Side-chain replacements in a minibinder against virB7

The target was the type IV secretion system putative lipoprotein virB7 from a Cyclobacteriaceae bacterium.

Target sequence: MRKIFLFFMATILLAACSSTQKTTTAKKAPTPEGQWEYSITDTPEGNFSGIMTVSKNGENYTASLNANGNDLPFESFNWNEDEKKATGELYYSGTSVQFQAAMNEDQMEGGLAAMGMVFPFKAMRKK

Starting binder sequence: ESPADRFLKRFKKLAKEKGLEGYTPMAFLELDGTIVILVIRNGKYYKLRIENDSDDPNVYDEEEVEKKILEFIDEILQ

Co-folded model of the target and the binder:
Amino acid sequence: MRKIFLFFMATILLAACSSTQKTTTAKKAPTPEGQWEYSITDTPEGNFSGIMTVSKNGENYTASLNANGNDLPFESFNWNEDEKKATGELYYSGTSVQFQAAMNEDQMEGGLAAMGMVFPFKAMRKK
Amino acid sequence: ESPADRFLKRFKKLAKEKGLEGYTPMAFLELDGTIVILVIRNGKYYKLRIENDSDDPNVYDEEEVEKKILEFIDEILQ
């Protein structure tokens, strides 16, 4: 599992994920849209950090996790306004990774779940 | 309603009855039927694992799940 997680970090390459042209103007709003400095902790391979970018395209959200210049796009990113909770899914080596995080002001806290493990996720809105 | 959503609702109800406040809860359902209830409180992470040993991914031992949830709340309150 540790080596697979490292390959995940090293092999996350998707030609379409470098699309910086989709960056929308960030607003000071109670939505998850914008850039976030994230960390993932307590993994078998240590801690990871980078930038999460969340964009609104019409009525839908898109998002990606960036680490060391490599983007991992979410397959889905959904926002529940009533609960202030983001949910999503991404794939790594054919394995589903579930994402959930609650937003409170300029913070997100939650987790990434894969293969029976749940890793803490924390983020601060990049200002 | 998924089993993860149902057990998360049960957690919230029991937590209220036991006076647990100031937490952020969420639940994850894995493909093998394992459910993880994640609770964040005062910057600390608490996890409860609920496994499904049956052949039906929607059938759990409800009495055992409730017992595990109550023990989990007690752990968080400690």
């Amino acid at each position: 599992m540790r080596k697979i997680f490292l390959f995940f970090m090293a092999t996350i390459l998707l030609a379409a994920c470098s699309s910086t042209q989709k960056t929308t103007t960030a607003k000071k709003a109670p939505t998850p849209e914008g850039q976030w400095e994230y960390s993932i902790t307590d993994t078998p391979e240590g801690n990871f950090s980078g930038i999460m970018t969340v964009s609104k395209n019409g009525e839908n959200y898109t998002a990606s996790l960036n680490a060391n210049g490599n983007d991992l796009p979410f397959e889905s990113f959904n926002w529940n306004e009533d609960e202030k909770k983001a949910t999503g899914e991404l794939y790594y080596s054919g394995t589903s990774v579930q994402f959930q995080a609650a937003m409170n002001e300029d913070q997100m806290e939650g987790g990434l779940a894969a293969m029976g493990m749940v890793f803490p996720f924390k983020a601060m809105r990049k200002k | 309603e998924s089993p993860a959503d149902r057990f998360l609702k049960r957690f919230k109800k029991l937590a209220k009855e036991k006076g647990l406040e100031g937490y952020t809860p969420m639940a994850f359902l894995e493909l093998d039927g394992t459910i993880v209830i994640l609770v964040i409180r005062n910057g600390k992470y608490y996890k409860l694992r609920i496994e499904n040993d049956s052949d039906d991914p929607n059938v759990y031992d409800e009495e055992e799940v409730e017992k595990k949830i109550l023990e989990f709340i007690d752990e968080i309150l400690q």

Every structure and change in binding described here was predicted by computation, and none was measured.

We begin with M26F, in the binder's first strand, where methionine lay against target Q100 and G110. With this replacement, the modelled binder plausibly bound better, and it became the incumbent, the design on which further changes were made. Phenylalanine kept those neighbours and also reached target K85, A101 and A102. Its broad ring probably covered more of the surface left accessible by the small alanines and glycine.

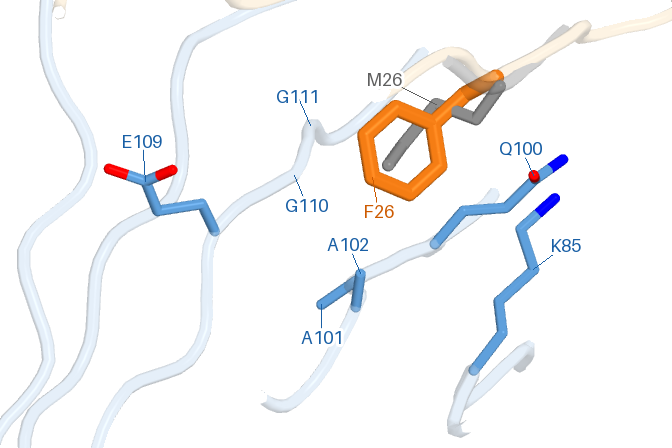
M26F is shown with the old side chain in gray, the new one in orange, and target residues including K85, Q100, A102 and G110 in blue. The close-ups each come from a single predicted structure, whose polar contacts are dashed; the text goes by what most predictions agree on, which may be fewer bonds.

F26L+V36I changed that ring along with a second-strand valine that touched target V118. Under this pair, predicted affinity moved downward. Isoleucine added target G116, but leucine fell short of A101 and A102. The lost coverage is a reasonable explanation, although the replacements were not separated.

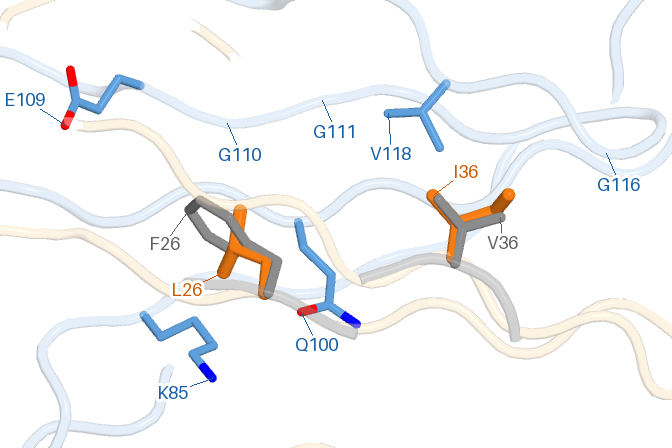
F26L+V36I is shown with target residues including Q100, G110, G116 and V118.

Next came E30Q+Y45F. Binder E30 rested against target G116, while Y45, in the third strand, lay against P120 and K122 and hydrogen-bonded to the backbone of F121. The computed association seemed to deteriorate. Glutamine made a hydrogen bond to the G116 backbone, and phenylalanine kept the ring contacts but lost the bond to F121. Perhaps the tyrosine hydroxyl was worth more than glutamine supplied, though either change could have been costly.

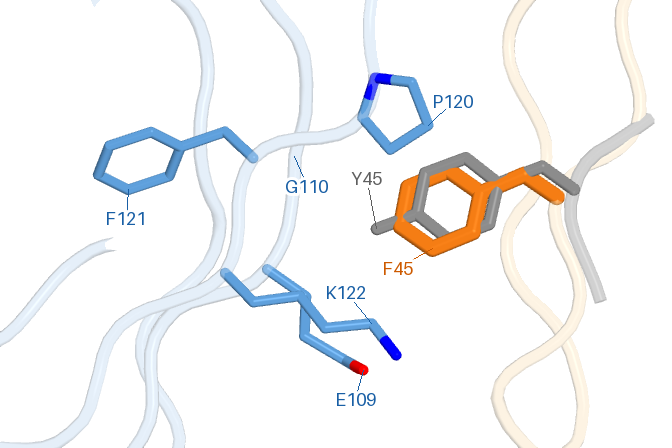
Y45F is shown with target residues including P120, F121 and K122.

I40V shortened a second-strand side chain that touched target E109. The complex was predicted to be looser than with the incumbent. Valine still touched E109, so the contacts alone did not explain the loss.

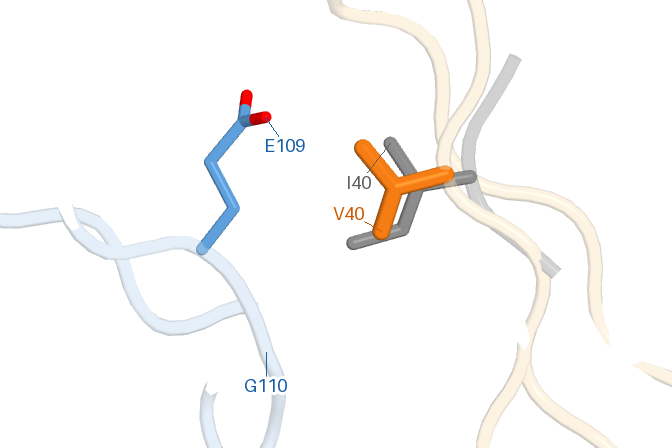
I40V is shown beside target E109 and G110.

A27V enlarged a first-strand residue whose backbone hydrogen-bonded to target Q100. With valine there, the binder's affinity was expected to fall. The hydrogen bond survived, and no new contact appeared. The branched side chain may have been harder to accommodate within the binder itself.

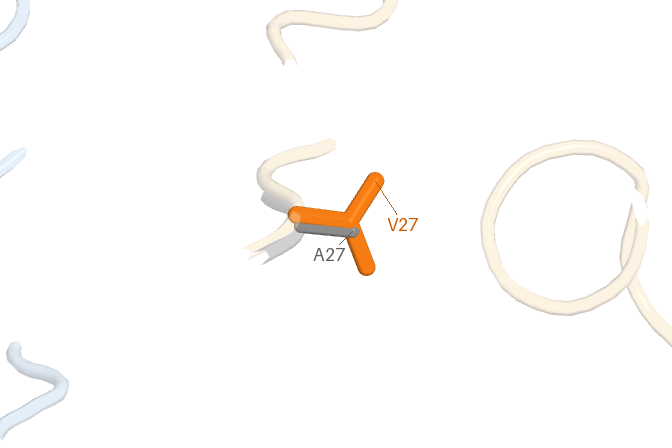
A27V is shown with no target residue near enough to draw.

Y45N replaced the binder tyrosine that met target P120 and K122 and bonded to F121. This variant was predicted to bind far less avidly than the incumbent. Asparagine retained only the contact with P120. Although it can form hydrogen bonds, it was probably too short to reach the F121 backbone, and it had no ring to lay against the lysine.

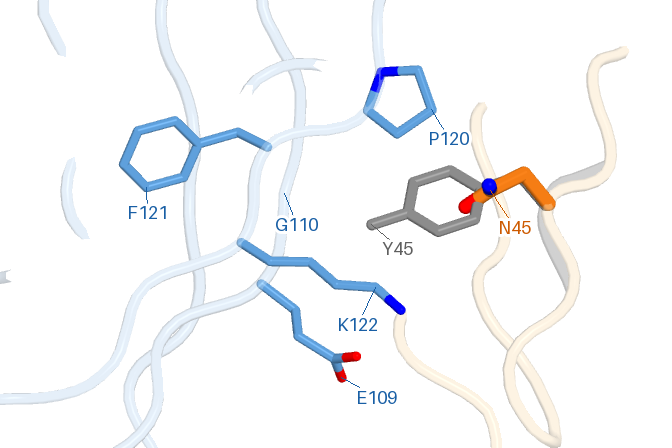
Y45N is shown among target residues including P120, F121 and K122.

A27G+R49F changed the alanine bonded to target Q100 and a third-strand arginine that hydrogen-bonded to the backbone of target G116. With both in place, the modelled binder plausibly bound better, and it became the incumbent. Glycine kept the backbone bond, while phenylalanine traded arginine's bond for contact with target G116 and M117.

The neighbours shifted too. Binder E30 gained contact with target A114 and a bond to the M115 backbone, and binder L38 met target V118 as binder F28 lost it. The gain may have come from this resettling of the interface, and it cannot be assigned to either replacement alone.

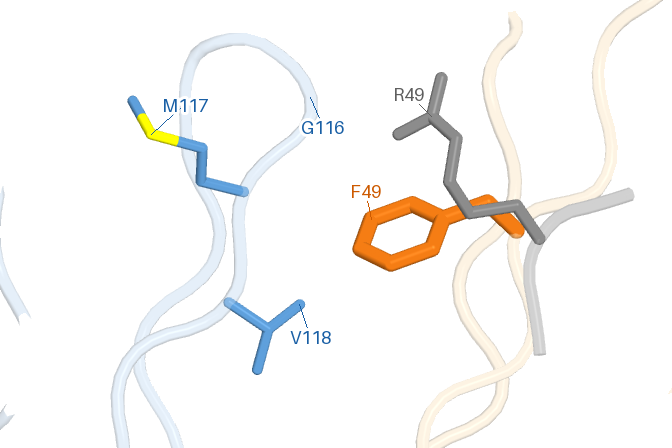
R49F is shown with target G116, M117 and V118.

In E30M+V36I, the outgoing glutamate touched target A114 and G116 and bonded to the backbones of M115 and G116, while the valine touched V118. Under these replacements, predicted affinity moved upward, and this variant took over as incumbent. Methionine kept only the G116 contact, and isoleucine spanned G116 and V118. Binder F28 regained target V118 and binder I40 reached G110, while binder F49 drew back from G116.

Nonpolar coverage here may have outweighed hydrogen bonds from a charged group that is costly to strip of water. Recall, though, that V36I had also appeared in a losing pair, so we cannot say whether it helped by itself.

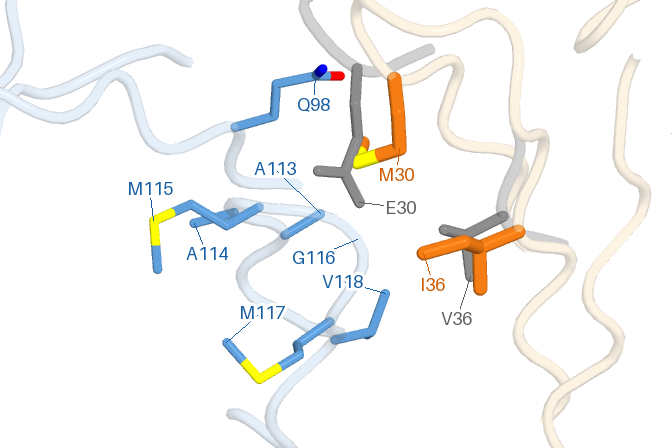
E30M+V36I is shown with target residues including A114, M115, G116 and V118.

F26Q+I36K changed the ring covering target K85, Q100, A101, A102 and G110, together with the isoleucine over G116 and V118. The computed association seemed to deteriorate sharply. The binder could not be placed reliably, leaving no new contacts to read. An amide and a charged amine were presumably poor substitutes for nonpolar surface, but their shares of the loss are unknown.

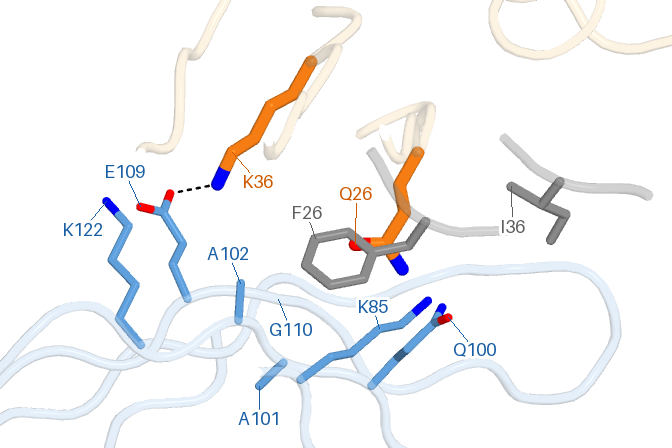
F26Q+I36K is shown with target residues including K85, Q100, A102 and G110.

L29S+F49L involved a first-strand leucine whose backbone bonded to target Q98, and the phenylalanine that now only grazed G116. The predicted complex was about as tight as with the incumbent, which was retained. Serine preserved the backbone bond, and the new leucine likewise only brushed G116. Binder M30 gained target A114, while binder K47 exchanged its bond to the V118 backbone for simple contact. Apparently neither outgoing side chain was doing much at the interface, unless their effects cancelled.

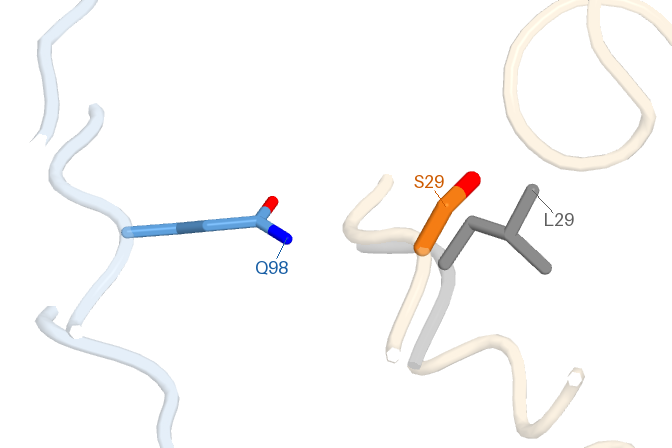
L29S is shown beside target Q98.

N52P changed a binder loop residue that had no lasting contact with the target. With proline there, affinity was expected to hold roughly steady, and the incumbent stayed. Proline made no persistent contact either, and the loop evidently tolerated its restricted backbone.

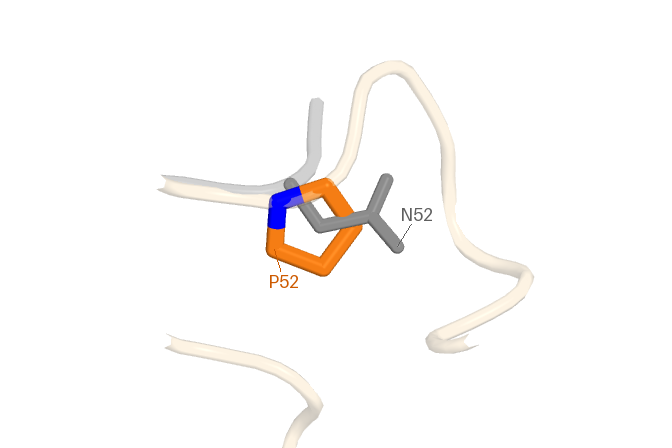
N52P is shown with no target residue within drawing distance.

F26M+I40K returned methionine to the ring's site around target Q100 and A102, and replaced the isoleucine lying against E109 and G110. This variant was predicted to bind far less avidly than the incumbent. No dependable bound arrangement emerged. Methionine probably surrendered the earlier gain, but the starting binder had formed an interface with it, which suggests that lysine added to the damage. A nearby target glutamate was no guarantee that a positive charge would help.

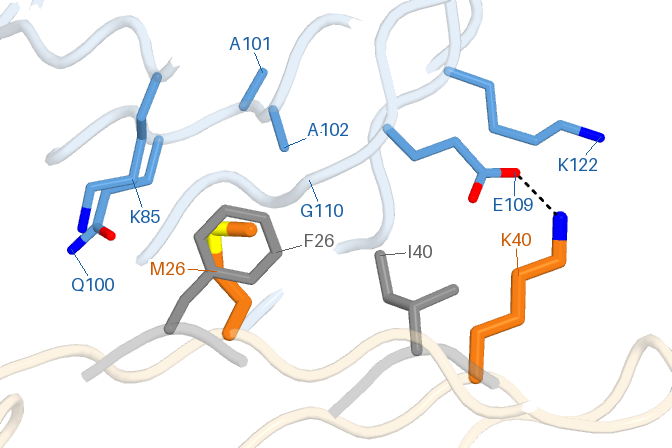
F26M+I40K is shown with target residues including Q100, A102, E109 and G110.

F26K changed only the ring that touched target K85, Q100, A101, A102 and G110. With lysine in place, the modelled binder plausibly bound far worse. Its position on the target was uncertain. The likely trouble was the loss of the ring, compounded by a positive charge in a partly buried site near target K85.

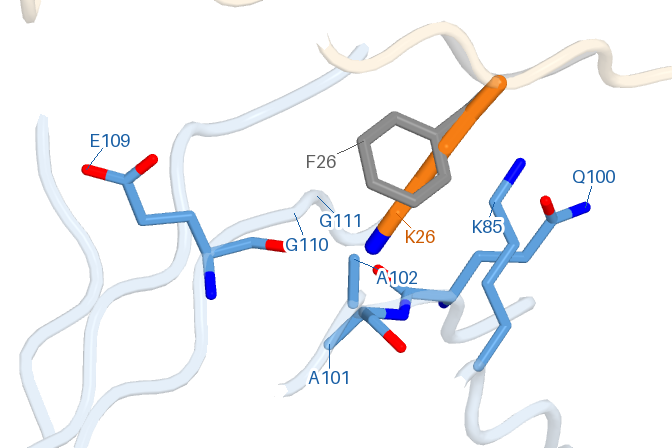
F26K is laid onto the earlier design's pose, with target residues including K85, Q100, A102 and G110.

F28Q replaced the neighbouring first-strand ring, which lay across target Q98, Q100, G111, A113 and V118. Under this replacement, predicted affinity moved steeply downward. There was no trustworthy complex to inspect. Flexible, polar glutamine probably could not cover the glycine, alanine and valine surface as the flat ring had.

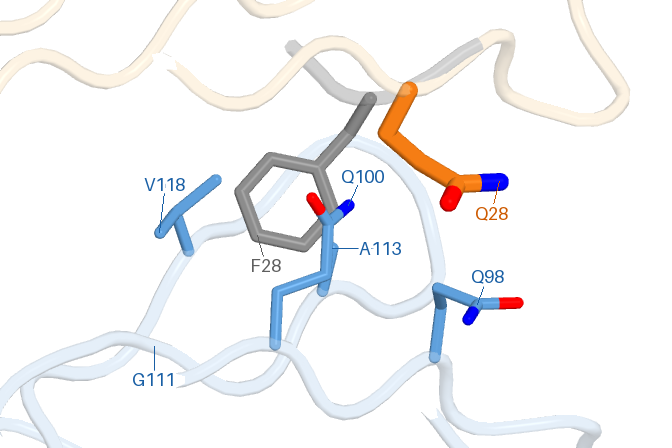
F28Q is shown with target Q98, Q100, G111, A113 and V118.

P25A+I40S changed a first-strand proline whose backbone bonded to target K85, and the isoleucine against E109 and G110. The computed association seemed to deteriorate. Alanine had no lasting contact, while serine lost G110 but still touched E109 and hydrogen-bonded to it. Binder F26 also reached E109, and binder K12 no longer sat near the like charge of target K85. Those apparent benefits may have been too small to repay the lost backbone bond and nonpolar bulk.

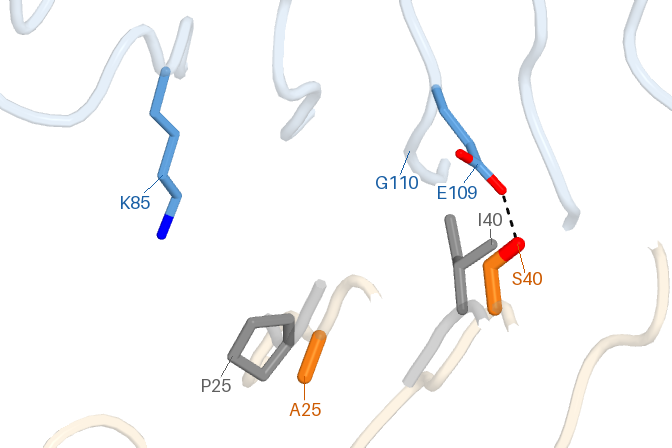
P25A+I40S is shown with target K85, E109 and G110.

L38A+F49W shrank a second-strand leucine touching target V118 and enlarged the ring skimming G116. The predicted complex was about as tight as with the incumbent, which stayed in place. Alanine lost steady contact, while tryptophan bonded to the G116 backbone. Binder T24 gained a bond to target E109, binder Y45 gained G110 and V118 but lost K122, and binder I40 lost G110. These gains and losses may simply have balanced.

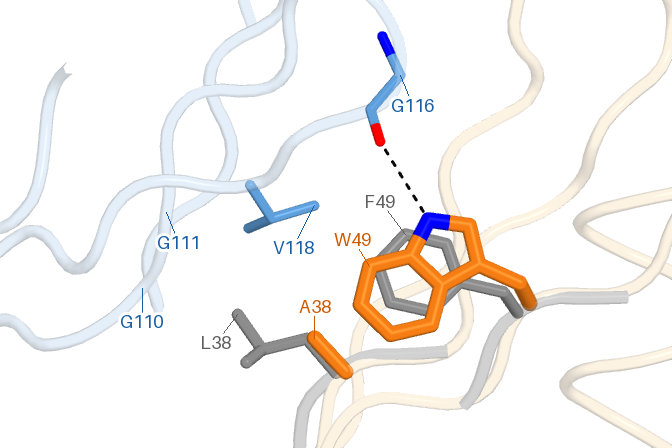
L38A+F49W is shown with target G110, G111, G116 and V118.

The best design overall therefore carried M26F+A27G+E30M+V36I+R49F. It was predicted to bind far better than the starting binder, and its interface was modelled with confidence.

Final binder sequence: ESPADRFLKRFKKLAKEKGLEGYTPFGFLMLDGTIIILVIRNGKYYKLFIENDSDDPNVYDEEEVEKKILEFIDEILQ

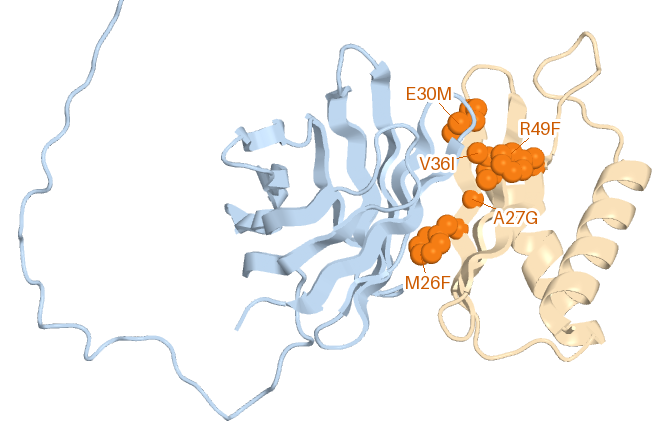
The whole final complex is shown with the target in pale blue, the binder in pale orange, and side chains that differ from the start as orange spheres.

So what did this target want from a binder? The predictions favored aromatic rings laid over the small residues of its strands. Binder F26 covered the patch around target A101, A102 and G110, and binder F28 the patch around G111, A113 and V118. At binder position 45 they favored tyrosine, which combined a ring against target P120 and K122 with a hydroxyl that reached the F121 backbone.

Around those rings, the predictions favored nonpolar side chains: isoleucine at binder position 40, and methionine at 30 together with isoleucine at 36, near target G116 and V118. Binder positions 25, 27 and 29 contributed backbone hydrogen bonds, with a small residue preferred at 27. Positions 29, 38, 49 and 52 appeared more tolerant, although only 52 was changed alone.

The clearest things to avoid were lysine at binder position 26, glutamine at 28 and asparagine at 45, followed by valine at 27 or 40. Lysine at 36 or 40 was also suspect, on evidence from paired replacements. In these predictions, keeping the rings and their nonpolar neighbours was more dependable than adding a hydrogen bond or a complementary charge.